Target, a bacterial fluoroacetyl-CoA-specific thioesterase-like domain-containing protein: MKTESLMPGLTRTQTYETGERMRATQLQSDVFSTPAMIGLMEGTCVRLTEPFLDENEQTVGIHVDVYHTAATKIGQSVTITAELLEVKGNKIRYAVTAKNDSGTQIGHGTHWRAVINTKKFSKE

Starting antibody Fv, with VH and VL each numbered sequentially: VH: QVQLVQSGAEVKKPGASVKVSCKASGYTITDYPMNWMRQAPGQGLEWMGWIFALAGKTTYADKFQGRVTFTLDTSISTAYMELSRLRSDDTAVYYCARNGSISEPPLVPTIWGQGTLVTVSS VL: DVVMTQSPLSLPVTLGQPASISCRSSQSLQRGLYADYLHWYLQKPGQSPQLLIYEASQRFSGVPDRFSGSGSGTDFTLKISRVEAEDVGVYYCMQDLGGKYTFGQGTKLEIK

Predicted starting complex, target first:
């Protein structure tokens, strides 16, 4: 990991079209689920810091602290922003936000990921 | 507005080296990964590697490790690819291509140079 | 190394008809719940390649909605709902897992 290049304030913004596999299945409605929002937030954090990792490194999620504050209908787009907040040893902390098509913030919070060596971690 | 302009066609003999330039305009060359690809006549695309100064990383495809070098001259916004010990099967069009940024996805090649034909013949 | 295999390698199509191109990887390209590290490019005759679809299903800016991508894991598909004359060229899938890229062999789409 290139820690000298991982500066607080680095950001990634990505827009995702929501689809059937992101539906809140318990509601029998066209509502974008909280687990899907968290999954998209994780994916955006992964992509933000991935270019700074060494060849045999990737990150794993270790903590999620987010609120899902408004509903979004499946078929609408969701825009995720991830911001690097700090690096502490092999751990990275991110701020995450989500907005829907109308610009309404639908989620926010923080996320921690740990850098692992894929050859060591995936054995056994 | 963002543009990549490559140096002109080259003819080389086997055993020589070639250095292809890629001049970037409309953005800061250190802030985006710069890829190099090649395409032999009638063949598919082949990735050679990338250089990303912001991350302090240069990655070469295994096939080219030891024969290719990527450099940047930030004072003139220019990327270079140098391929040594040329063989006839290195005859190809060579492309530079910039990724999207960390903040402007996608993080794969999105803007390509026009290509540089390198011909290796005796 | 991740090997990308396309089929068919040659695809003659009548104008206005649909087209479908398959891409298979030697290992899963899925990372997390919703990310597949698979992308589609078009190289028109005499031109540099251009990005069409990134992360399996996301259309790049300016790409017509007749192009769509689907699939996950190891099997991916690019579809063109109604082929136009400007769609002629060679289509490549590409993977970027682990920071090293691999292209498929290419699929040449021609109007018959």
């Amino acid at each position: 990991m290139k820690t000298e290049s991982l500066m607080p304030g680095l950001t990634r913004t990505q827009t995702y079209e929501t689809g059937e596999r992101m539906r809140a299945t318990q509601l029998q409605s066209d509502v974008f689920s909280t687990p899907a929002m968290i999954g998209l937030m994780e994916g955006t954090c992964v992509r933000l810091t991935e270019p700074f990792l060494d060849e045999n490194e990737q990150t794993v999620g270790i903590h999620v602290d987010v609120y899902h504050t408004a509903a979004t209908k499946i078929g609408q787009s969701v825009t995720i922003t991830a911001e690097l907040l700090e690096v502490k040893g092999n751990k990275i902390r991110y701020a995450v936000t989500a907005k829907n098509d109308s610009g309404t913030q639908i989620g926010h919070g923080t996320h921690w990921r740990a850098v692992i060596n894929t050859k060591k971690f995936s054995k056994e | 507005q963002v543009q990549l302009v490559q140096s002109g066609a080259e003819v080389k003999k086997p055993g020589a080296s070639v250095k292809v330039s890629c001049k970037a305009s409309g953005y800061t060359i250190t802030d985006y990964p710069m890829n190099w690809m090649r395409q032999a006549p009638g063949q598919g695309l082949e990735w050679m590697g990338w250089i990303f100064a912001l991350a302090g990383k240069t990655t070469y495809a295994d096939k080219f490790q030891g024969r290719v070098t990527f450099t940047l001259d930030t004072s003139i916004s220019t990327a270079y690819m140098e391929l040594s010990r040329l063989r006839s099967d290195d005859t190809a069009v060579y492309y530079c291509a910039r990724n999207g940024s960390i903040s402007e996805p996608p993080l794969v090649p999105t803007i390509w140079g026009q290509g540089t034909l390198v011909t290796v013949s005796s | 190394d991740v090997v990308m295999t396309q089929s068919p390698l040659s695809l003659p199509v009548t104008l206005g008809q649909p087209a479908s191109i398959s891409c298979r990887s030697s290992q899963s390209l899925q990372r997390g719940l919703y990310a597949d590290y698979l992308h589609w490019y078009l190289q028109k005759p005499g031109q540099s390649p251009q990005l069409l679809i990134y992360e399996a299903s996301q259309r790049f800016s300016g790409v017509p909605d007749r192009f769509s991508g689907s699939g996950s894991g190891t099997d991916f598909t690019l579809k063109i709902s109604r082929v136009e004359a400007e769609d002629v060229g060679v289509y490549y899938c590409m993977q970027d897992l682990g920071g090293k890229y691999t292209f498929g062999q290419g699929t040449k789409l021609e109007i018959k």

All structures and effects on binding were computed, not measured.

## Mutant 1

VL Ala35Leu made for a far better predicted binder. Ala35, in CDR-L1, had no consistent contact, whereas leucine packed against target Gly43 and Val46. Glycine leaves an open patch on a helix surface, which the longer nonpolar side chain probably filled. Elsewhere, VH Ile102 gained a backbone hydrogen bond to target Arg12, while VL Glu55 lost its salt bridge to that arginine. This mutant became the current lead.

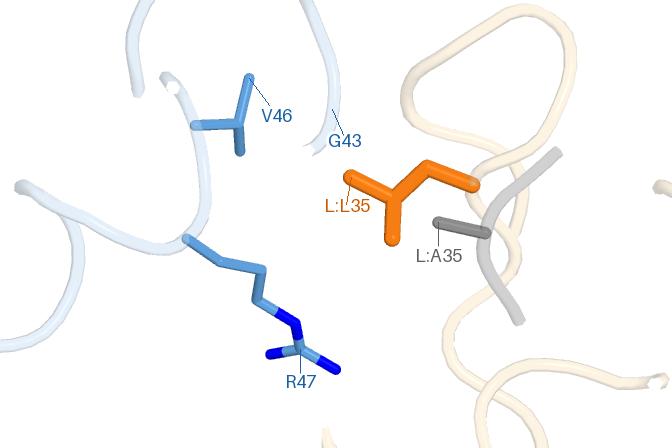
VL Ala35Leu with target Gly43, Val46 and Arg47, showing the old side chain in gray, the new in orange and target residues in blue. Throughout, dashed lines are the polar contacts of just the one model drawn; some don't hold up in repeat predictions, and the text doesn't count them.

## Mutant 2

With VL Tyr34Arg + Tyr37Phe, predicted affinity worsened sharply. In the current lead, Tyr34 lay against target Arg21, Met22, Ala36, Gly39 and Leu40, while Tyr37 contacted target Arg47 and hydrogen-bonded to Glu50. The mutant could not be placed reliably on the target. A positive charge near Arg21 and removal of the hydroxyl that bound Glu50 were both plausible causes.

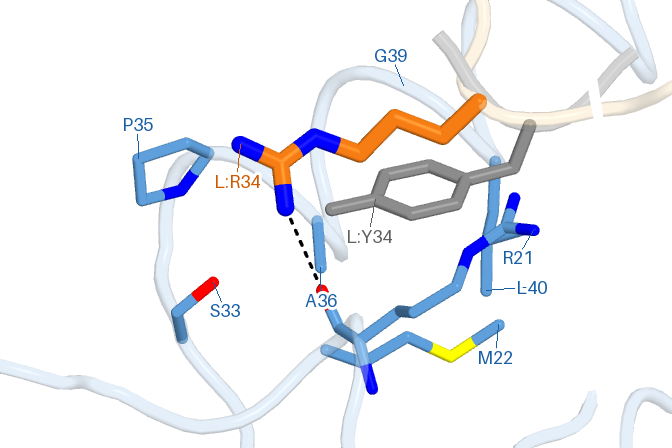
VL Tyr34Arg with target residues including Arg21, Met22, Ala36 and Leu40.

## Mutant 3

When VL Arg31Tyr + Tyr34Phe was introduced, the modelled complex was weaker. Phe34 kept the tyrosine's packing but lost its hydrogen bond to the target Arg21 backbone. Arg31 had only grazed target Gln58, whereas Tyr31 packed against target Val46 and Gln58 and hydrogen-bonded to Gln58 and the Thr59 backbone. Given these gains, the contacts did not readily explain the decline, and neither change was kept.

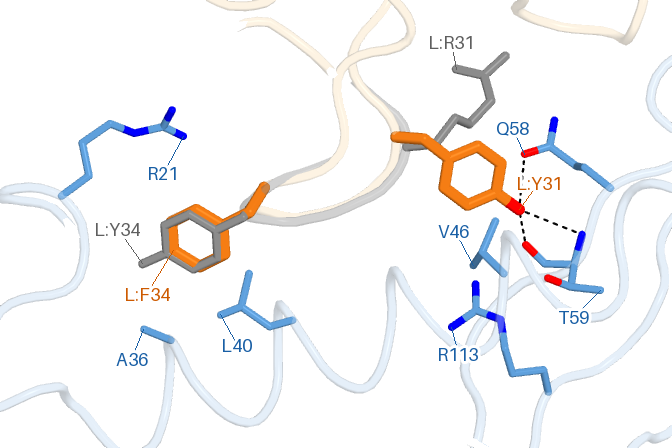
VL Arg31Tyr + Tyr34Phe with target residues including Arg21, Val46, Gln58 and Thr59.

## Mutant 4

VH Pro33Ile + VL Asp36Ile gave a better binder in the prediction. Neither original residue had a steady contact, and the replacements made only light ones, VH Ile33 with target Pro51 and VL Ile36 with target Arg47. In CDR-H2, VH Phe52 gained packing with target Phe52, and VH Lys57 shifted its packing from target Lys2 to Leu53. The benefit may therefore have come indirectly, through how the loops settled. Both changes entered the current lead.

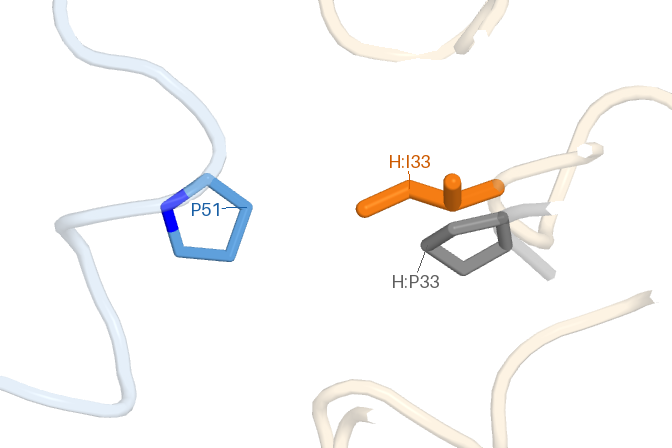
VH Pro33Ile with target Pro51.

## Mutant 5

For VL Ile36Glu + Tyr37Arg, computed affinity fell steeply, and no dependable binding geometry emerged. Ile36 had only brushed target Arg47, but Tyr37 had rested against Arg47 and hydrogen-bonded to target Glu50. Although the new charges looked complementary to that pair, they may have been a poor substitute for the ring and its hydroxyl. The current lead stood.

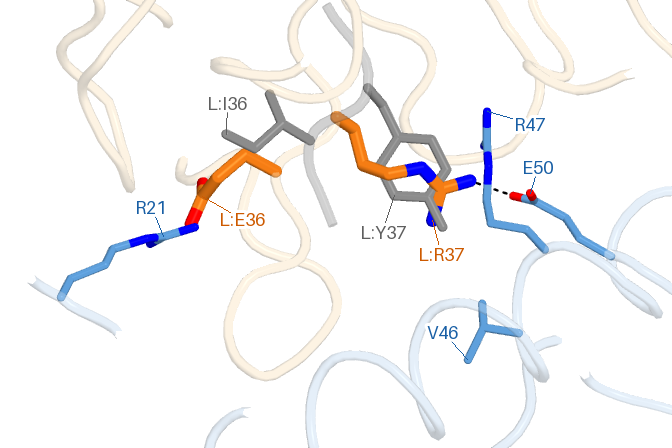
VL Ile36Glu + Tyr37Arg with target Arg21, Val46, Arg47 and Glu50.

## Mutant 6

Introducing VH Leu54Ile + Ala55Tyr left the predicted complex much weaker. Both original CDR-H2 residues had packed against target Phe52, and the mutant's placement was too uncertain to assign contacts. A large ring at position 55 or branching near the backbone at position 54 may have spoiled a close fit. The pair was dropped.

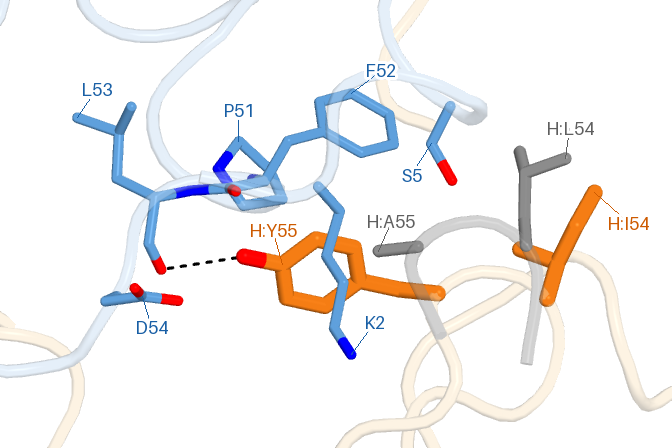
VH Leu54Ile + Ala55Tyr with target residues including Lys2, Ser5, Pro51 and Phe52.

## Mutant 7

VL Tyr34Gly + Gly98Asn made for a better modelled binder. Glycine gave up the tyrosine's packing and only skimmed target Tyr16 and Leu40, but neighbouring VL Leu33 gained contact with target Ala36. In CDR-L3, where Gly98 had no stable contact, Asn98 hydrogen-bonded to target Gln58, while VL Arg31 ceased packing there. The new polar bond, a more flexible CDR-L1 or both could have accounted for the gain. This mutant became the current lead.

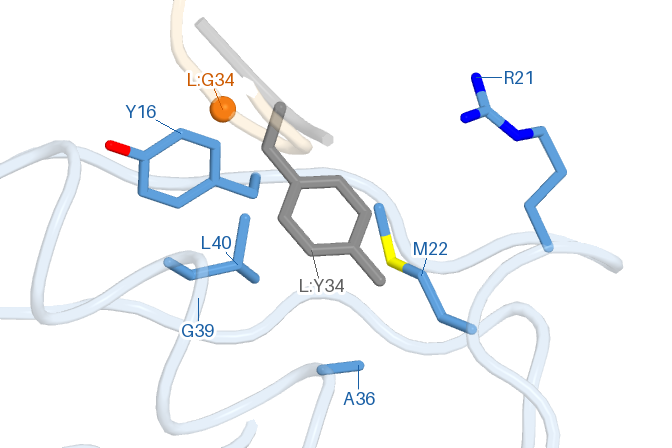
VL Tyr34Gly with target residues including Tyr16, Met22, Ala36 and Leu40.

## Mutant 8

With VL Gly34Leu + Asp96Lys, expected affinity dropped far below that of the current lead, and no reliable complex was obtained. Asp96 had formed a salt bridge with target Arg47, despite lying near the like charge of target Glu50. Lysine would turn that attraction to Arg47 into repulsion, a likely cost, although replacing the barely engaged Gly34 with leucine could also have contributed.

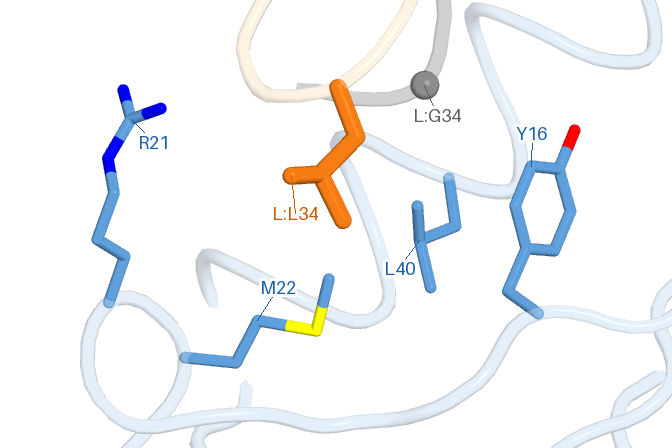
VL Gly34Leu, overlaid on the current lead's pose, with target Tyr16, Arg21, Met22 and Leu40.

## Mutant 9

When VH Ser103Asn + VL Arg31Leu was introduced, the computed complex was weaker. Ser103, in CDR-H3, had made a backbone-to-backbone hydrogen bond with target Thr13, whereas Asn103 only brushed that strand from Thr11 to Thr13. In the current lead Arg31 hydrogen-bonded to target Gln58, which a leucine side chain cannot do, and Leu31 found no lasting contact. Either lost bond could have explained the result.

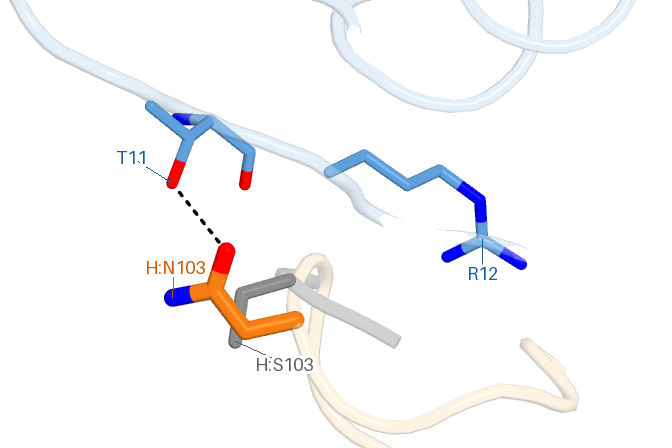
VH Ser103Asn with target Thr11 and Arg12.

## Mutant 10

VH Ile102Val + VL Arg31Tyr produced a far worse predicted binder. Ile102 had packed against target Phe52 and made a backbone hydrogen bond to target Arg12; the shorter valine contacted target Pro51 instead. Tyr31 lost the arginine's bond to target Gln58 without finding another partner, and VH Lys57 left target Phe52. Losses on both chains probably mattered, and the current lead was retained.

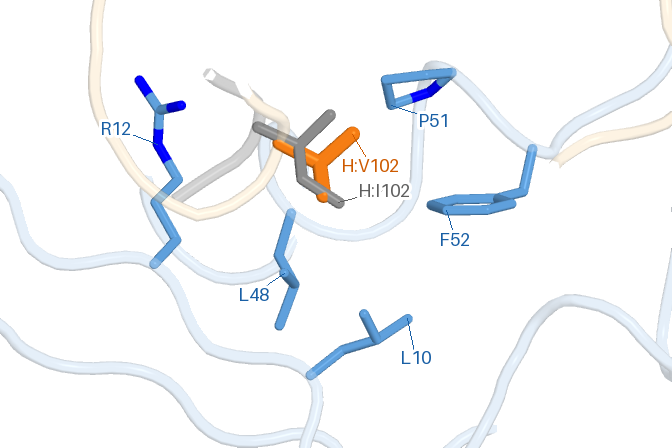
VH Ile102Val with target Leu10, Arg12, Leu48, Pro51 and Phe52.

## Mutant 11

For VH Phe52Met, predicted affinity worsened greatly. The phenylalanine had packed against target Pro51 and Phe52, whereas methionine scarcely reached Pro51. VH Lys57 also lost contact with target Phe52, and a backbone hydrogen bond gained between VH Leu54 and target Ser5 did not compensate. This single change, which was not kept, suggested that the site favored a flat, rigid ring over a flexible nonpolar chain.

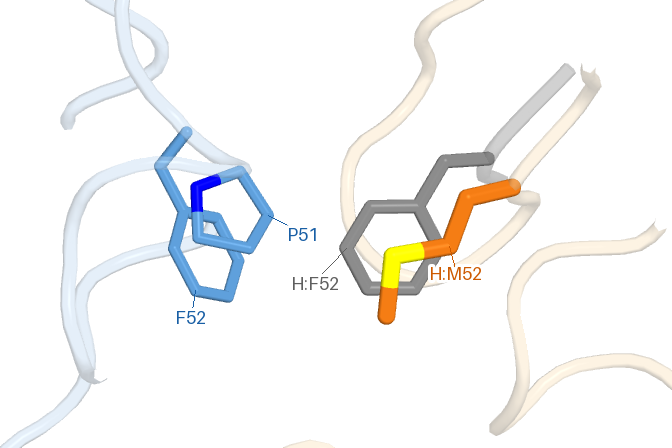
VH Phe52Met with target Pro51 and Phe52.

## Mutant 12

With VL Arg31Tyr + Gly34Phe in place, the modelled complex was weaker than that of the current lead. Tyr31 exchanged the bond to target Gln58 for packing against Val46 and hydrogen bonds to Arg113 and the Thr59 backbone. Phe34, unlike glycine, covered target Met22, Ala36, Gly39 and Leu40. However, VL Leu33 lost target Ala36, and VL Leu35 lost target Gly43. The rings may have won their contacts by displacing useful neighbours.

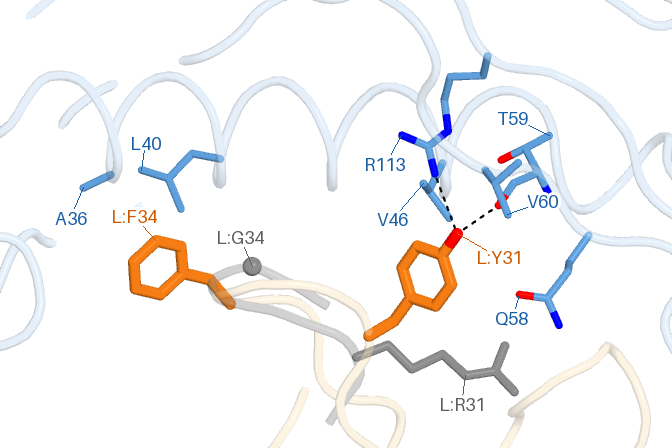
VL Arg31Tyr + Gly34Phe with target residues including Ala36, Leu40, Val46, Gln58, Thr59 and Arg113.

## Mutant 13

VH Ala55Val + Ser103Thr made for a much worse computed binder. Val55 kept the alanine's contact with target Phe52 and added Lys2 and Ser5, while Thr103 preserved the backbone bond to target Thr13 and added packing against Thr11. Yet VH Phe52, Leu54 and Lys57 all lost their packing with target Phe52. Extra bulk at position 55 may have pushed CDR-H2 away, consistent with mutant 6, although neither mutant isolated that position. Both changes were dropped.

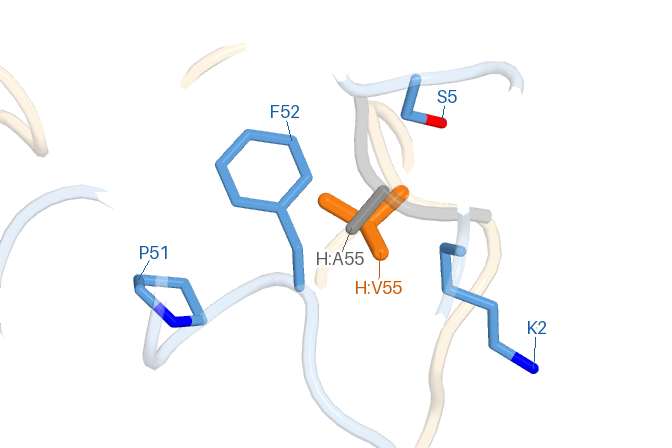
VH Ala55Val with target Lys2, Ser5, Pro51 and Phe52.

## Mutant 14

With VL Asp96Phe, predicted affinity declined sharply, and the Fv had no well-defined position on the target. Phenylalanine removed the like charge near target Glu50 but also the means of forming a salt bridge with target Arg47. Together with mutant 8, this suggested that the bridge outweighed the repulsion, though added bulk may also have hurt. Asp96 was retained.

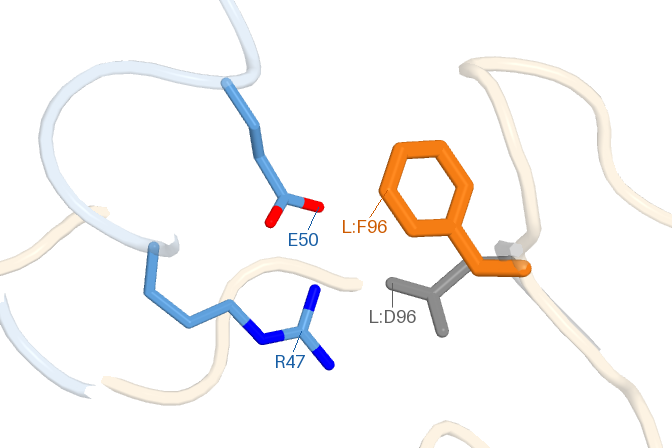
VL Asp96Phe, overlaid on the current lead's pose, with target Arg47 and Glu50.

## Mutant 15

When VH Ile102Ala + Pro105Val was introduced, the predicted complex was weaker. Ala102 kept the backbone bond to target Arg12 but packed against target Leu48 instead of Phe52. Val105 contacted target Gln14, as proline had, while VH Ser103 lost its backbone bond to target Thr13. Reduced nonpolar contact or a looser CDR-H3 without proline could have been responsible. Neither change was kept.

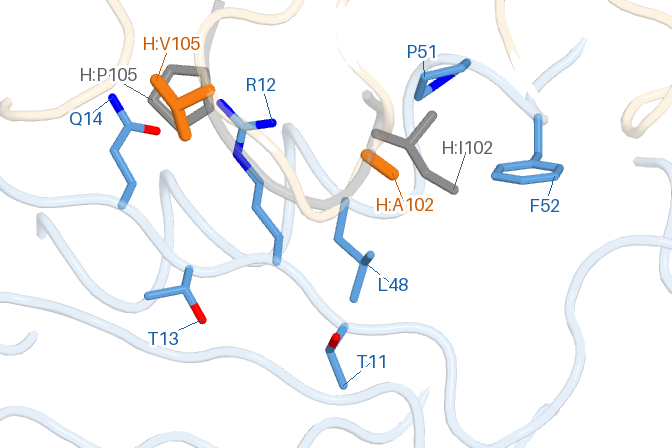
VH Ile102Ala + Pro105Val with target residues including Arg12, Thr13, Gln14, Leu48 and Phe52.

## Final design and target preferences

The best design was mutant 7, predicted to bind far better than the starting Fv. It carried VH Pro33Ile and VL Tyr34Gly + Ala35Leu + Asp36Ile + Gly98Asn.

Final sequence: VH: QVQLVQSGAEVKKPGASVKVSCKASGYTITDYIMNWMRQAPGQGLEWMGWIFALAGKTTYADKFQGRVTFTLDTSISTAYMELSRLRSDDTAVYYCARNGSISEPPLVPTIWGQGTLVTVSS VL: DVVMTQSPLSLPVTLGQPASISCRSSQSLQRGLGLIYLHWYLQKPGQSPQLLIYEASQRFSGVPDRFSGSGSGTDFTLKISRVEAEDVGVYYCMQDLNGKYTFGQGTKLEIK

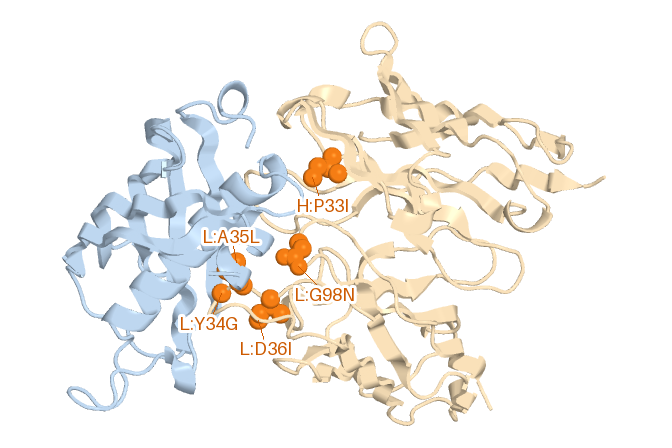
The final complex, with the target in pale blue, the binder in pale orange and side chains that differ from the start as orange spheres.

On VH, the predictions favored a close nonpolar fit around target Pro51 and Phe52, provided by an aromatic ring at position 52, leucine at 54, a small residue at 55 and isoleucine at 102. They also favored CDR-H3 backbone hydrogen bonds from Ile102 and Ser103 to target Arg12 and Thr13.

On VL, they favored leucine at 35 against target Gly43 and Val46, the only gain traced to a single change. Target Arg47 and Glu50 were best met by VL Asp96 and Tyr37, and target Gln58 by the hydrogen-bonding VL Arg31 and Asn98. VH Ile33 with VL Ile36, and VL Gly34 with Asn98, were supported only as pairs.

The predictions argued most directly against giving up the ring of VH Phe52 or the charge of VL Asp96. Paired changes also cautioned against enlarging VH Ala55, shortening VH Ile102, or replacing VH Ser103, VL Arg31 or VL Tyr37. Larger side chains that added contacts while their neighbours lost them were disfavored.